Nanobody variants against a Bacteroidota polymerase nucleotidyl transferase domain-containing protein

Target sequence: MSKRMKNNNQIIEIIKNTAQEYLPDAEVLLFGSHARNEASTESDYDILLITKTKLSPKEKLPIRTKIRKSLLLIGIRSDILIQSKSEVDKKKKLPGHIVRKILREAILL

Starting nanobody, numbered sequentially rather than by an antibody scheme: QWQLVESGGGLVQAGGSLRLSCTASGFPLSLYATGWYRQTAGNEREWVAFIGHRGGAYYADSVKGRFTISRDNAKNTVYLQMNSLKPEDTAVYYCATPDEYSDDSPSWGQGTPVTVSS

Backbone model:
């Protein structure tokens, strides 16, 4: 397998741009251990993509797969969550919902 | 069945140029990103360049400014233009794409050797 990339800024840039190649208008947020500076070398990049329009699960699946596999080519393991702005706005008001936890730590890329 | 074939390698003097090609059959390269990698004897493969689904290009620091990755979707081919070659660029060069049938392993070509003499 190829060497791990050295430059964290380049990793972040690739994640953002790869996601936006499939979802051009999406906001790209990093959360999880990489956002908290707690990641190990084996930690996945946890990514939230916020879209302007709602996508069905059937629409989300191939997009997530293509982004994940593209990033894997250069050794970037990722978990992709896709939510519309309206879904995020509703879910962030629900007690205990994971979206609230994500938004507290997320970094806009 | 999908296959990748690299070509364009050879012997070149330092300062020279080569253009490598990676042609796919059985699937369109445009659906995925494509990477170029290189390997010297006794070492692991090293990432060199990456081109995204819509053409965003990225490079390892050691080749930035000298190498250019590009894609021609009509020919189902990704190119690596290598300029200002140095002896340390001597390696076997491979291209790779995501493998639809493997979650963790890309599809690899057979490699094309490049030798840069001083």
């Amino acid at each position: 397998m190829s060497k791990r990339m050295k430059n964290n800024n380049q990793i972040i840039e690739i994640i953002k741009n790869t996601a936006q190649e499939y979802l051009p208008d999406a906001e790209v947020l990093l959360f999880g251990s990489h956002a908290r500076n707690e990641a190990s070398t084996e930690s996945d990049y946890d990514i939230l993509l916020i879209t302007k329009t709602k996508l069905s699960p059937k629409e989300k699946l191939p997009i997530r797969t293509k982004i994940r596999k593209s990033l894997l080519l250069i050794g970037i393991r990722s978990d992709i969550l896709i939510q519309s702005k309206s879904e995020v706005d509703k879910k962030k008001k629900l007690p205990g919902h994971i979206v609230r936890k994500i938004l507290r730590e997320a970094i806009l890329l | 069945q999908w296959q990748l074939v690299e070509s364009g390698g050879g012997l070149v003097q330092a300062g020279g140029s080569l253009r490598l090609s990676c042609t796919a059959s059985g699937f369109p390269l445009s659906l995925y990103a494509t990477g170029w990698y290189r390997q010297t004897a006794g070492n692991e493969r090293e990432w060199v360049a990456f081109i995204g689904h819509r053409g965003g290009a990225y490079y390892a620091d050691s080749v930035k400014g000298r190498f250019t990755i590009s894609r021609d979707n009509a020919k189902n081919t990704v190119y690596l233009q290598m300029n200002s070659l140095k002896p340390e660029d001597t390696a076997v060069y491979y291209c790779a794409t995501p493998d639809e049938y493997s979650d963790d392993s890309p599809s690899w070509g057979q490699g094309t050797p490049v030798t840069v003499s001083s």

All structures here are modelled, and all effects on binding are predicted from them, not measured.

Computationally, the binder carrying H53->F binds less favorably than its parent, the starting nanobody. H53, in CDR2, rests against target E21 and Y22, and its backbone hydrogen-bonds to E21. With phenylalanine, the binder cannot be placed reliably on the target. A polar imidazole plausibly suits the neighboring glutamate better than a purely hydrophobic ring. H53 stays.

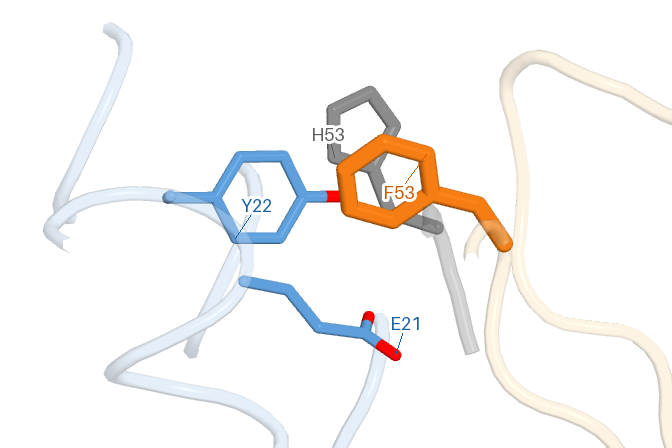
H53->F beside target E21 and Y22, with the old side chain in gray, the new one in orange and target residues in blue. The close-ups each come from a single predicted structure, whose polar contacts are dashed; only those that persist from model to model count as bonds in the text.

A33->L + F50->M on the binder: predicted binding is down against the parent. A33 in CDR1 touches target S70, and F50 in CDR2 lies across target S70, L73 and I74, so both face the same helix. The variant yields no trustworthy complex. Leucine may crowd the helix, or flexible methionine may cover it less well than a flat ring, but the two effects cannot be separated. Neither mutation is kept.

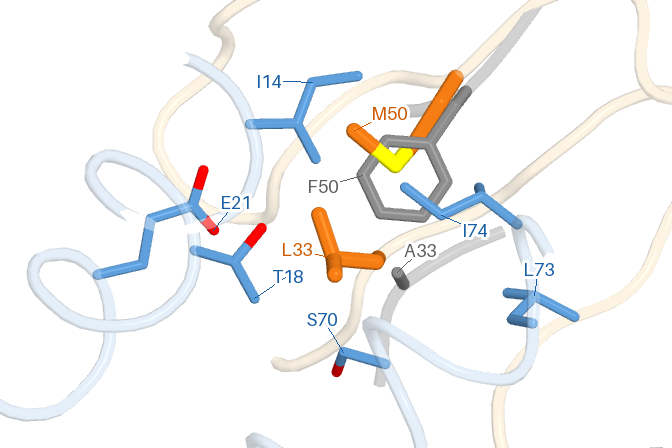
A33->L + F50->M with target I14, T18, E21, S70, L73 and I74.

Y59->D + D99->E is evaluated for its effect on binding, and the predicted call is unfavorable. Both parent residues hydrogen-bond through their backbones, Y59 in CDR2 to target Q10 and D99 in CDR3 to target K69. In principle other side chains could preserve those bonds, yet the variant has no dependable binding geometry. The contacts do not explain the loss, and the parent stands.

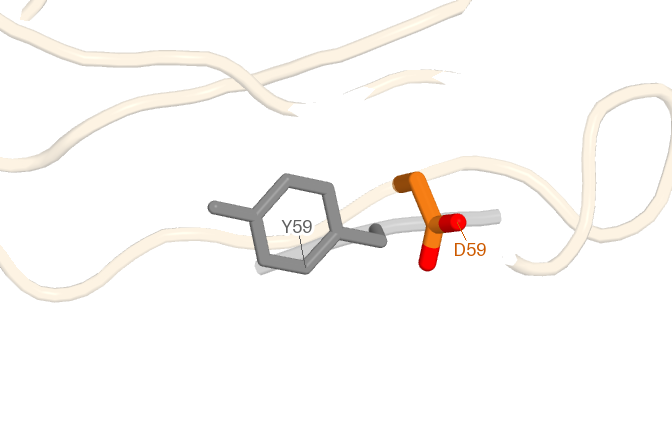
Y59->D, with no target residue near enough to draw.

In the model, the binder carrying R54->K + Y59->F binds more favorably than the parent. In CDR2, K54 still leans on target E21 and bonds to it through its own backbone, but arginine's additional hydrogen bond to the E21 backbone is gone. F59 sheds the tyrosine hydroxyl and retains the main-chain bond to target Q10. No new contact accounts for the gain, and neither mutation can be credited alone. This variant becomes the parent.

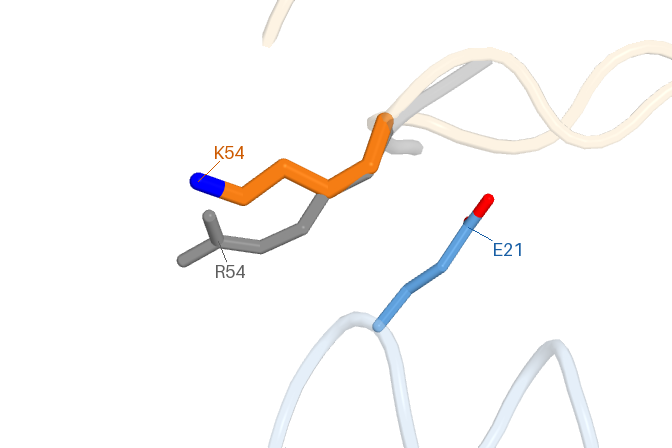
R54->K next to target E21.

P98->W on the binder: computed binding falls relative to the parent. P98, in CDR3, nestles against target K69 and L73, which lie one helical turn apart. The tryptophan variant finds no convincing placement. Proline both fits this surface and restricts the loop backbone, and losing that combination is a likely cost, to which the bulk of the indole may add. P98 is retained.

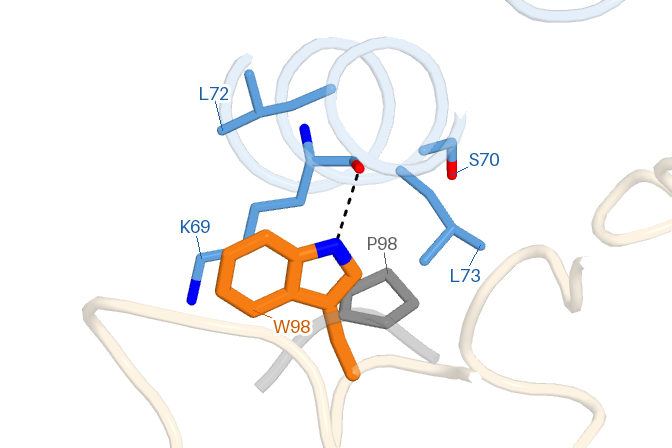
P98->W with target K69, S70, L72 and L73.

For L31->F + G55->S, the predicted effect on binding is neutral. In CDR1, F31 makes the same backbone hydrogen bond to target Y22 as L31. In CDR2, S55 only grazes target E21, as the glycine does. Neither new side chain picks up a partner, which probably explains why so little changes. The pair is not carried forward.

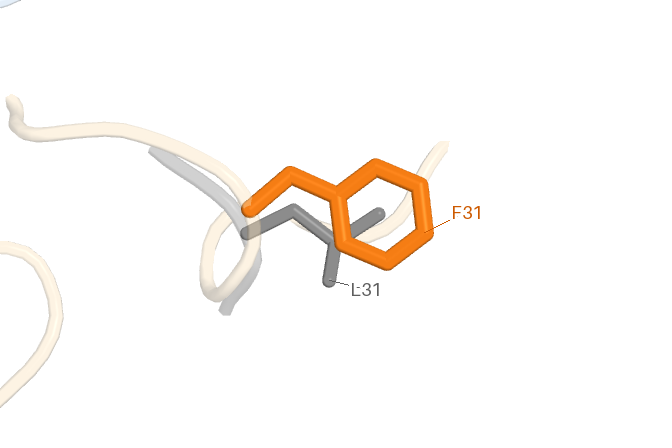
L31->F, with no target residue within drawing range.

Computationally, the binder carrying S30->R + K54->R binds less well than the parent. S30 in CDR1 has no persistent contact with the target, while K54 sits against target E21 and bonds to it through the backbone. The variant's position on the target is uncertain. The starting nanobody docks with R54, which casts some suspicion on the long, charged R30, although the return to arginine at 54 may also cost something. Both are dropped.

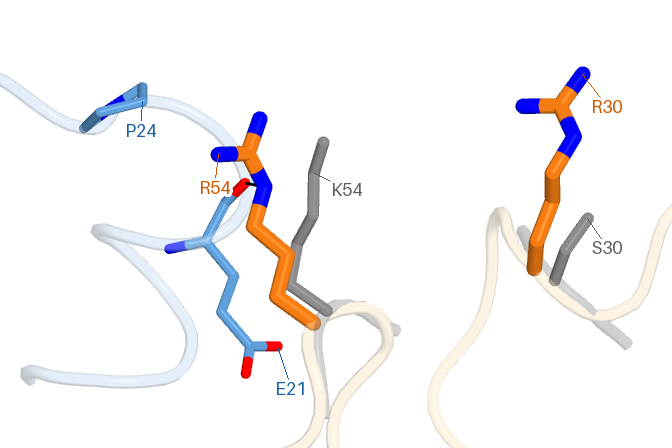
S30->R + K54->R with target E21 and P24.

F59->Q + S102->N on the binder: predicted binding is up against the parent. Q59 preserves the backbone bond to target Q10, and N102 in CDR3, like the serine, only brushes target K69. The new contacts arise elsewhere: binder R45 meets target S2, binder F50 reaches target I14, and binder D61 hydrogen-bonds to target N7. This suggests a subtle reseating that engages more of the framework, though which mutation drives it is unresolved. Both pass into the new parent.

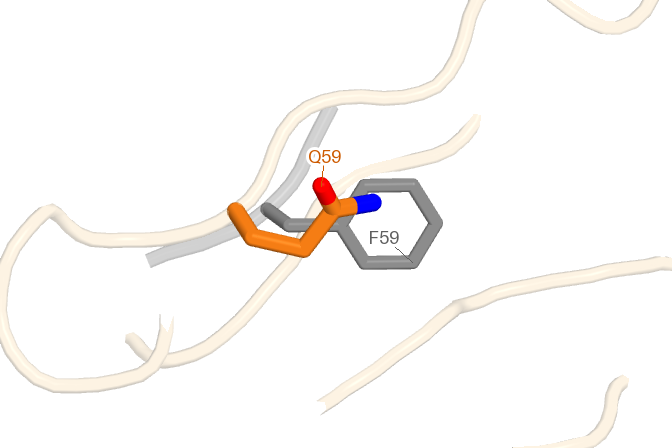
F59->Q, with no target residue close enough to show.

F50->H + D104->E is assessed against that parent, and the predicted call is strongly unfavorable. F50 bridges target I14 on one helix and L73 and I74 on another, whereas H50 holds only I74. In CDR3, the faint contact of D104 with target L72 disappears. Framework E44 and R45 also let go of target M1 and S2. Putting a smaller, polar ring into a hydrophobic cluster seems the likelier cause, but it is not tested alone. The parent is unchanged.

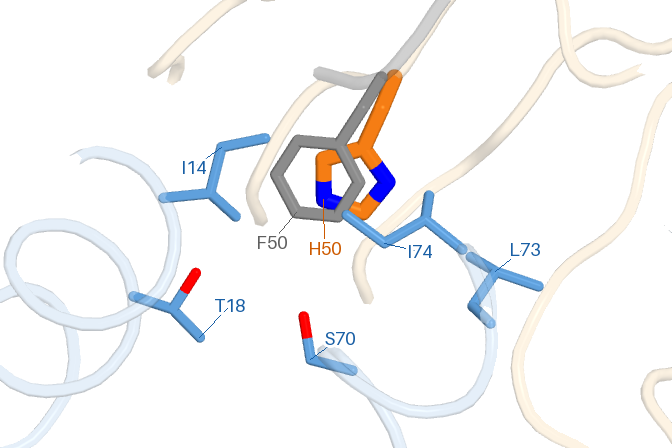
F50->H among target I14, T18, S70, L73 and I74.

As modelled, the binder carrying A96->I binds better than the parent. A96, at the base of CDR3, scarcely reaches target L73, and the larger, branched isoleucine packs against it. Binder D103 also gains contact with target K69, while binder P106 gives up its contact with L73. The benefit belongs to this single mutation, probably because it fills space beside the leucine with hydrophobic surface. I96 is carried forward.

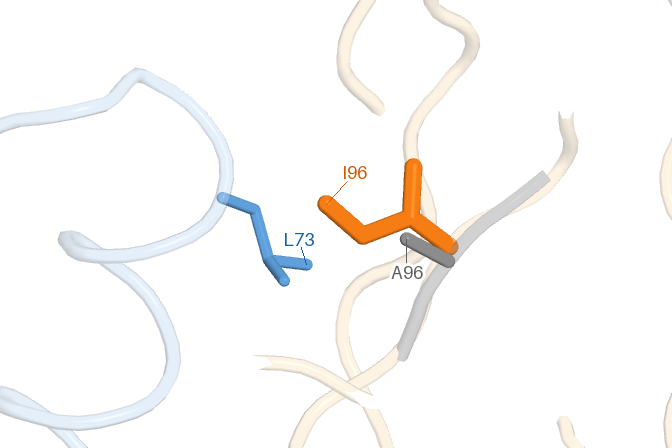
A96->I beside target L73.

E100->M on the binder: predicted binding drops below the parent's. E100 in CDR3 hydrogen-bonds through its backbone to target K69, while M100 has no lasting contact. In CDR2, H53 and G56 lose their backbone bonds to target E21. Binder W47 gains target R4, and binder Y58 gains target Q10 and trades packing on target N17 for a hydrogen bond. The binder appears to shift, with the new contacts failing to repay the lost bonds. E100 stays.

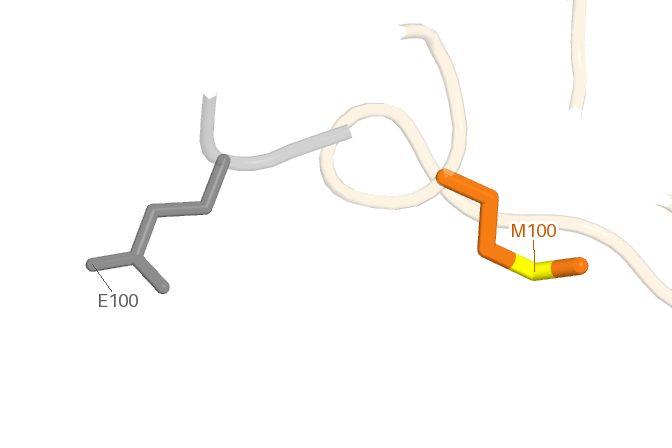
E100->M, with the old binder laid onto the new pose and no target residue near enough to draw.

P98->F is evaluated, and the computed effect on binding is strongly unfavorable. The parent's proline lies against target K69 and L73, and with phenylalanine no reliable complex emerges. Like tryptophan, this aromatic residue removes a backbone constraint while adding bulk. Extra hydrophobic surface near L73 apparently does not help from every position. The mutation is discarded.

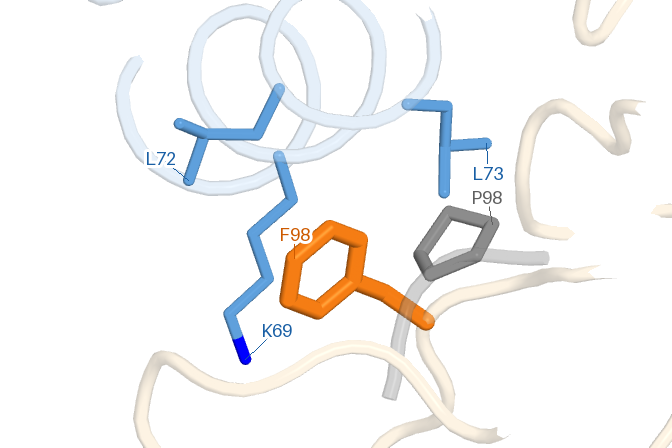
P98->F with target K69, L72 and L73.

Computationally, the binder carrying L31->H + E100->Y binds comparably to the parent. In this parent L31 only skims target Y22, and H31 does the same. Y100 keeps the backbone hydrogen bond to target K69. Set beside the methionine variant, this suggests that preserving the bond matters more than a negative charge at 100, though the accompanying mutation leaves some doubt. Neither is adopted.

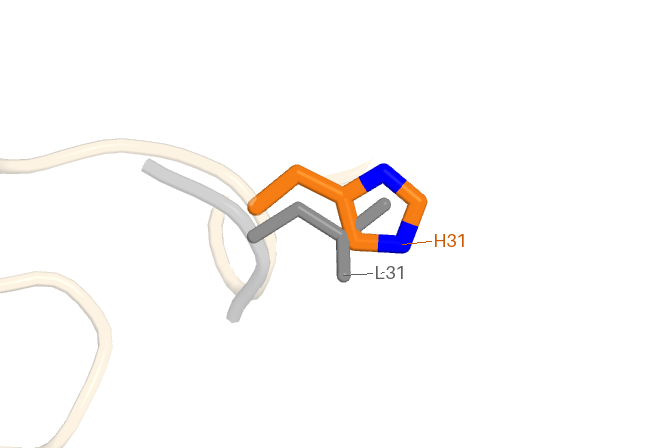
L31->H, with no target residue close enough to appear.

Y101->F + D103->A on the binder: predicted binding is flat against the parent. Both sit in CDR3. F101 loses the tyrosine's marginal contact with target K69. A103 keeps the backbone bond to target R68 but gives up the aspartate's packing and salt bridge with K69. That ion pair may be worth little overall, as is common when water competes for the charges. The parent stands.

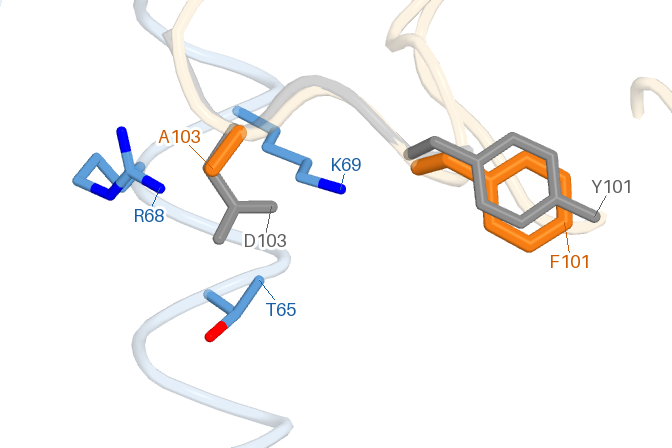
Y101->F + D103->A with target T65, R68 and K69.

For T34->I + Y58->L, the predicted call is strongly unfavorable. T34 in CDR1 has only a glancing contact with target L73, whereas Y58 in CDR2 spreads over target E13, I14 and N17. The variant cannot be docked with confidence. Leucine lacks the broad ring and hydroxyl that suit this partly polar helix face, but isoleucine at 34 could also disturb the binder. Both are set aside.

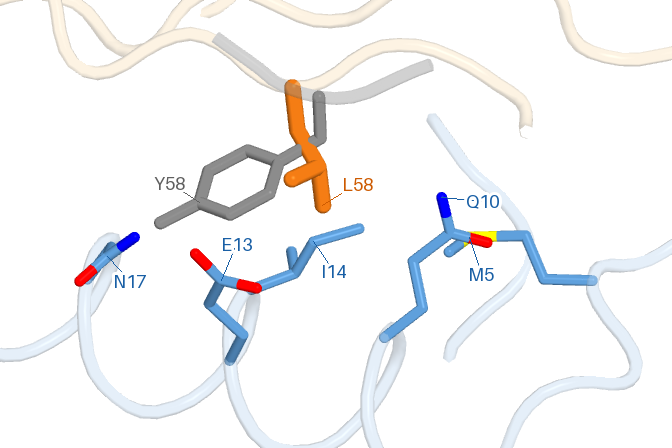
Y58->L with target M5, Q10, E13, I14 and N17.

In the model, the binder carrying G56->K + Q59->Y binds less favorably than the parent. G56 in CDR2 makes a backbone bond to target E21, which K56 loses as it settles against target N17. Binder Y58 switches from packing on N17 to hydrogen-bonding with it, and Y59 keeps the backbone bond to target Q10. Glycine may permit the turn that holds E21, although restoring tyrosine at 59 could contribute to the loss. Neither is kept.

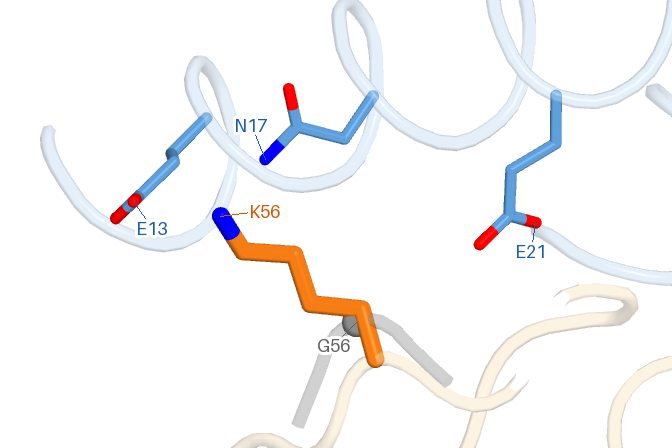
G56->K with target E13, N17 and E21.

P98->A on the binder: predicted binding is far below the parent's. A98 still touches target K69 and L73. Binder D103 stops packing against K69, while binder F50 gains target S70 and binder Y58 gains a hydrogen bond to target N17. These modest changes hardly explain so large a drop. Since small and large replacements all lose, proline's shaping of CDR3 is a better explanation than size alone. P98 remains.

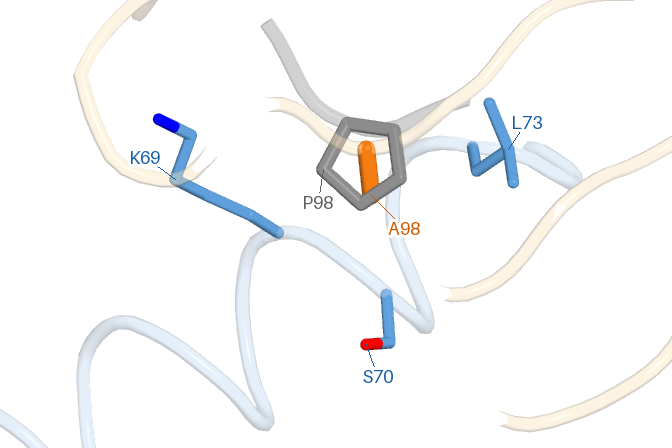
P98->A with target K69, S70 and L73.

T34->I + G52->A is evaluated, and the computed call is strongly unfavorable. Before and after, residue 34 lies at the edge of contact with target L73, as does CDR2 residue 52 with target E21. Yet binder H53, K54 and G56 all lose their backbone bonds to E21. Hydrogen bonds from binder H53 to target Y22 and binder Y58 to target N17 appear, and binder P106 regains L73, without making up the loss. A methyl group at 52 may distort the loop, but T34->I is now part of two large losses and cannot be cleared. The pair is dropped.

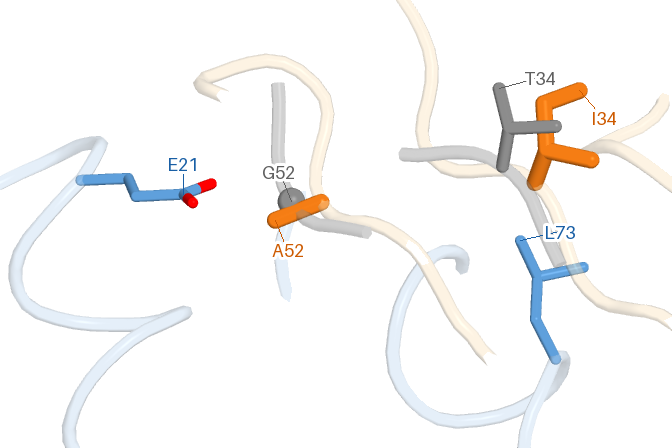
T34->I + G52->A with target E21 and L73.

Computationally, the binder carrying A33->R + Q59->H binds far less favorably than the parent. A33 lightly touches target S70 and L73, and Q59 bonds to target Q10 through its backbone. No credible bound arrangement is found. A long, charged arginine probably fits poorly beside the hydrophobic center of the interface. That agrees with the earlier loss involving leucine at 33, though neither variant isolates the position. The parent is retained.

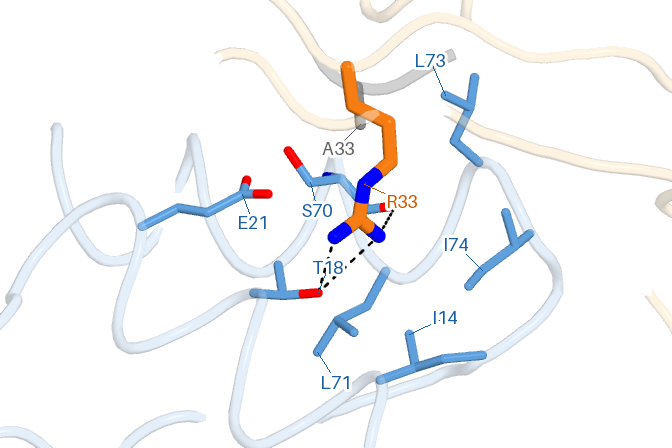
A33->R among target I14, T18, E21, S70, L71, L73 and I74.

The best design overall is the starting nanobody with R54->K + Y59->Q + A96->I + S102->N. It is predicted to bind far better than the start, and its interface is modelled with confidence.

Final sequence: QWQLVESGGGLVQAGGSLRLSCTASGFPLSLYATGWYRQTAGNEREWVAFIGHKGGAYQADSVKGRFTISRDNAKNTVYLQMNSLKPEDTAVYYCITPDEYNDDSPSWGQGTPVTVSS

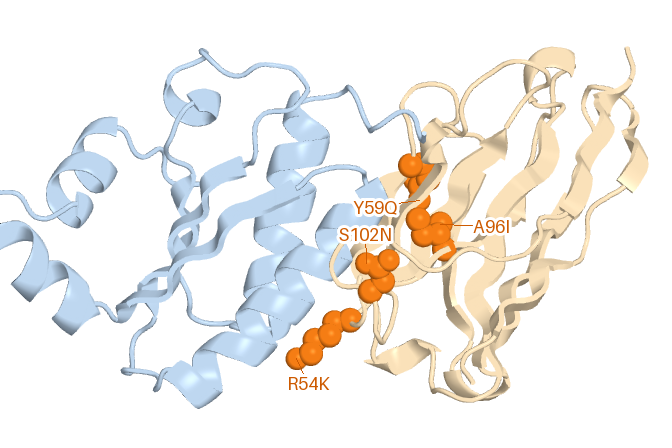
The whole final complex, with the target in pale blue, the binder in pale orange and the side chains that differ from the start as orange spheres.

The predictions favor a binder that covers target I14, L73 and I74 with hydrophobic side chains. Binder F50 spans that patch, flanked by the aromatic Y37, W47 and Y58, and isoleucine serves better than alanine at 96 against L73. Framework residues 44 to 47 extend the interface along the target's N-terminal segment, including a backbone pairing with target K3, although no variant mutates them.

Around this center, the predictions favor loops that present their backbones for hydrogen bonding. CDR2 holds target E21 through H53, K54 and G56, with histidine preferred over phenylalanine at 53 and glycine the safer choice at 52 and 56. Residue 59 also uses its backbone, to reach target Q10, and is glutamine in the best design. CDR3 favors proline at 98 over every replacement tried, and meets target K69 and R68 through the backbones of D99, E100 and D103. Binder D103 and D104 add salt bridges to target K69 and R68 respectively, though the first appears dispensable.

Binder positions 31, 55 and 101 tolerate the substitutions tried. The predictions argue most directly against replacing P98 and against changes that cost the backbone bonds to target E21 and K69. On the weaker evidence of paired mutations, they also disfavor a large residue at 33, isoleucine at 34, methionine or histidine in place of F50, and loss of the aromatic ring at 58.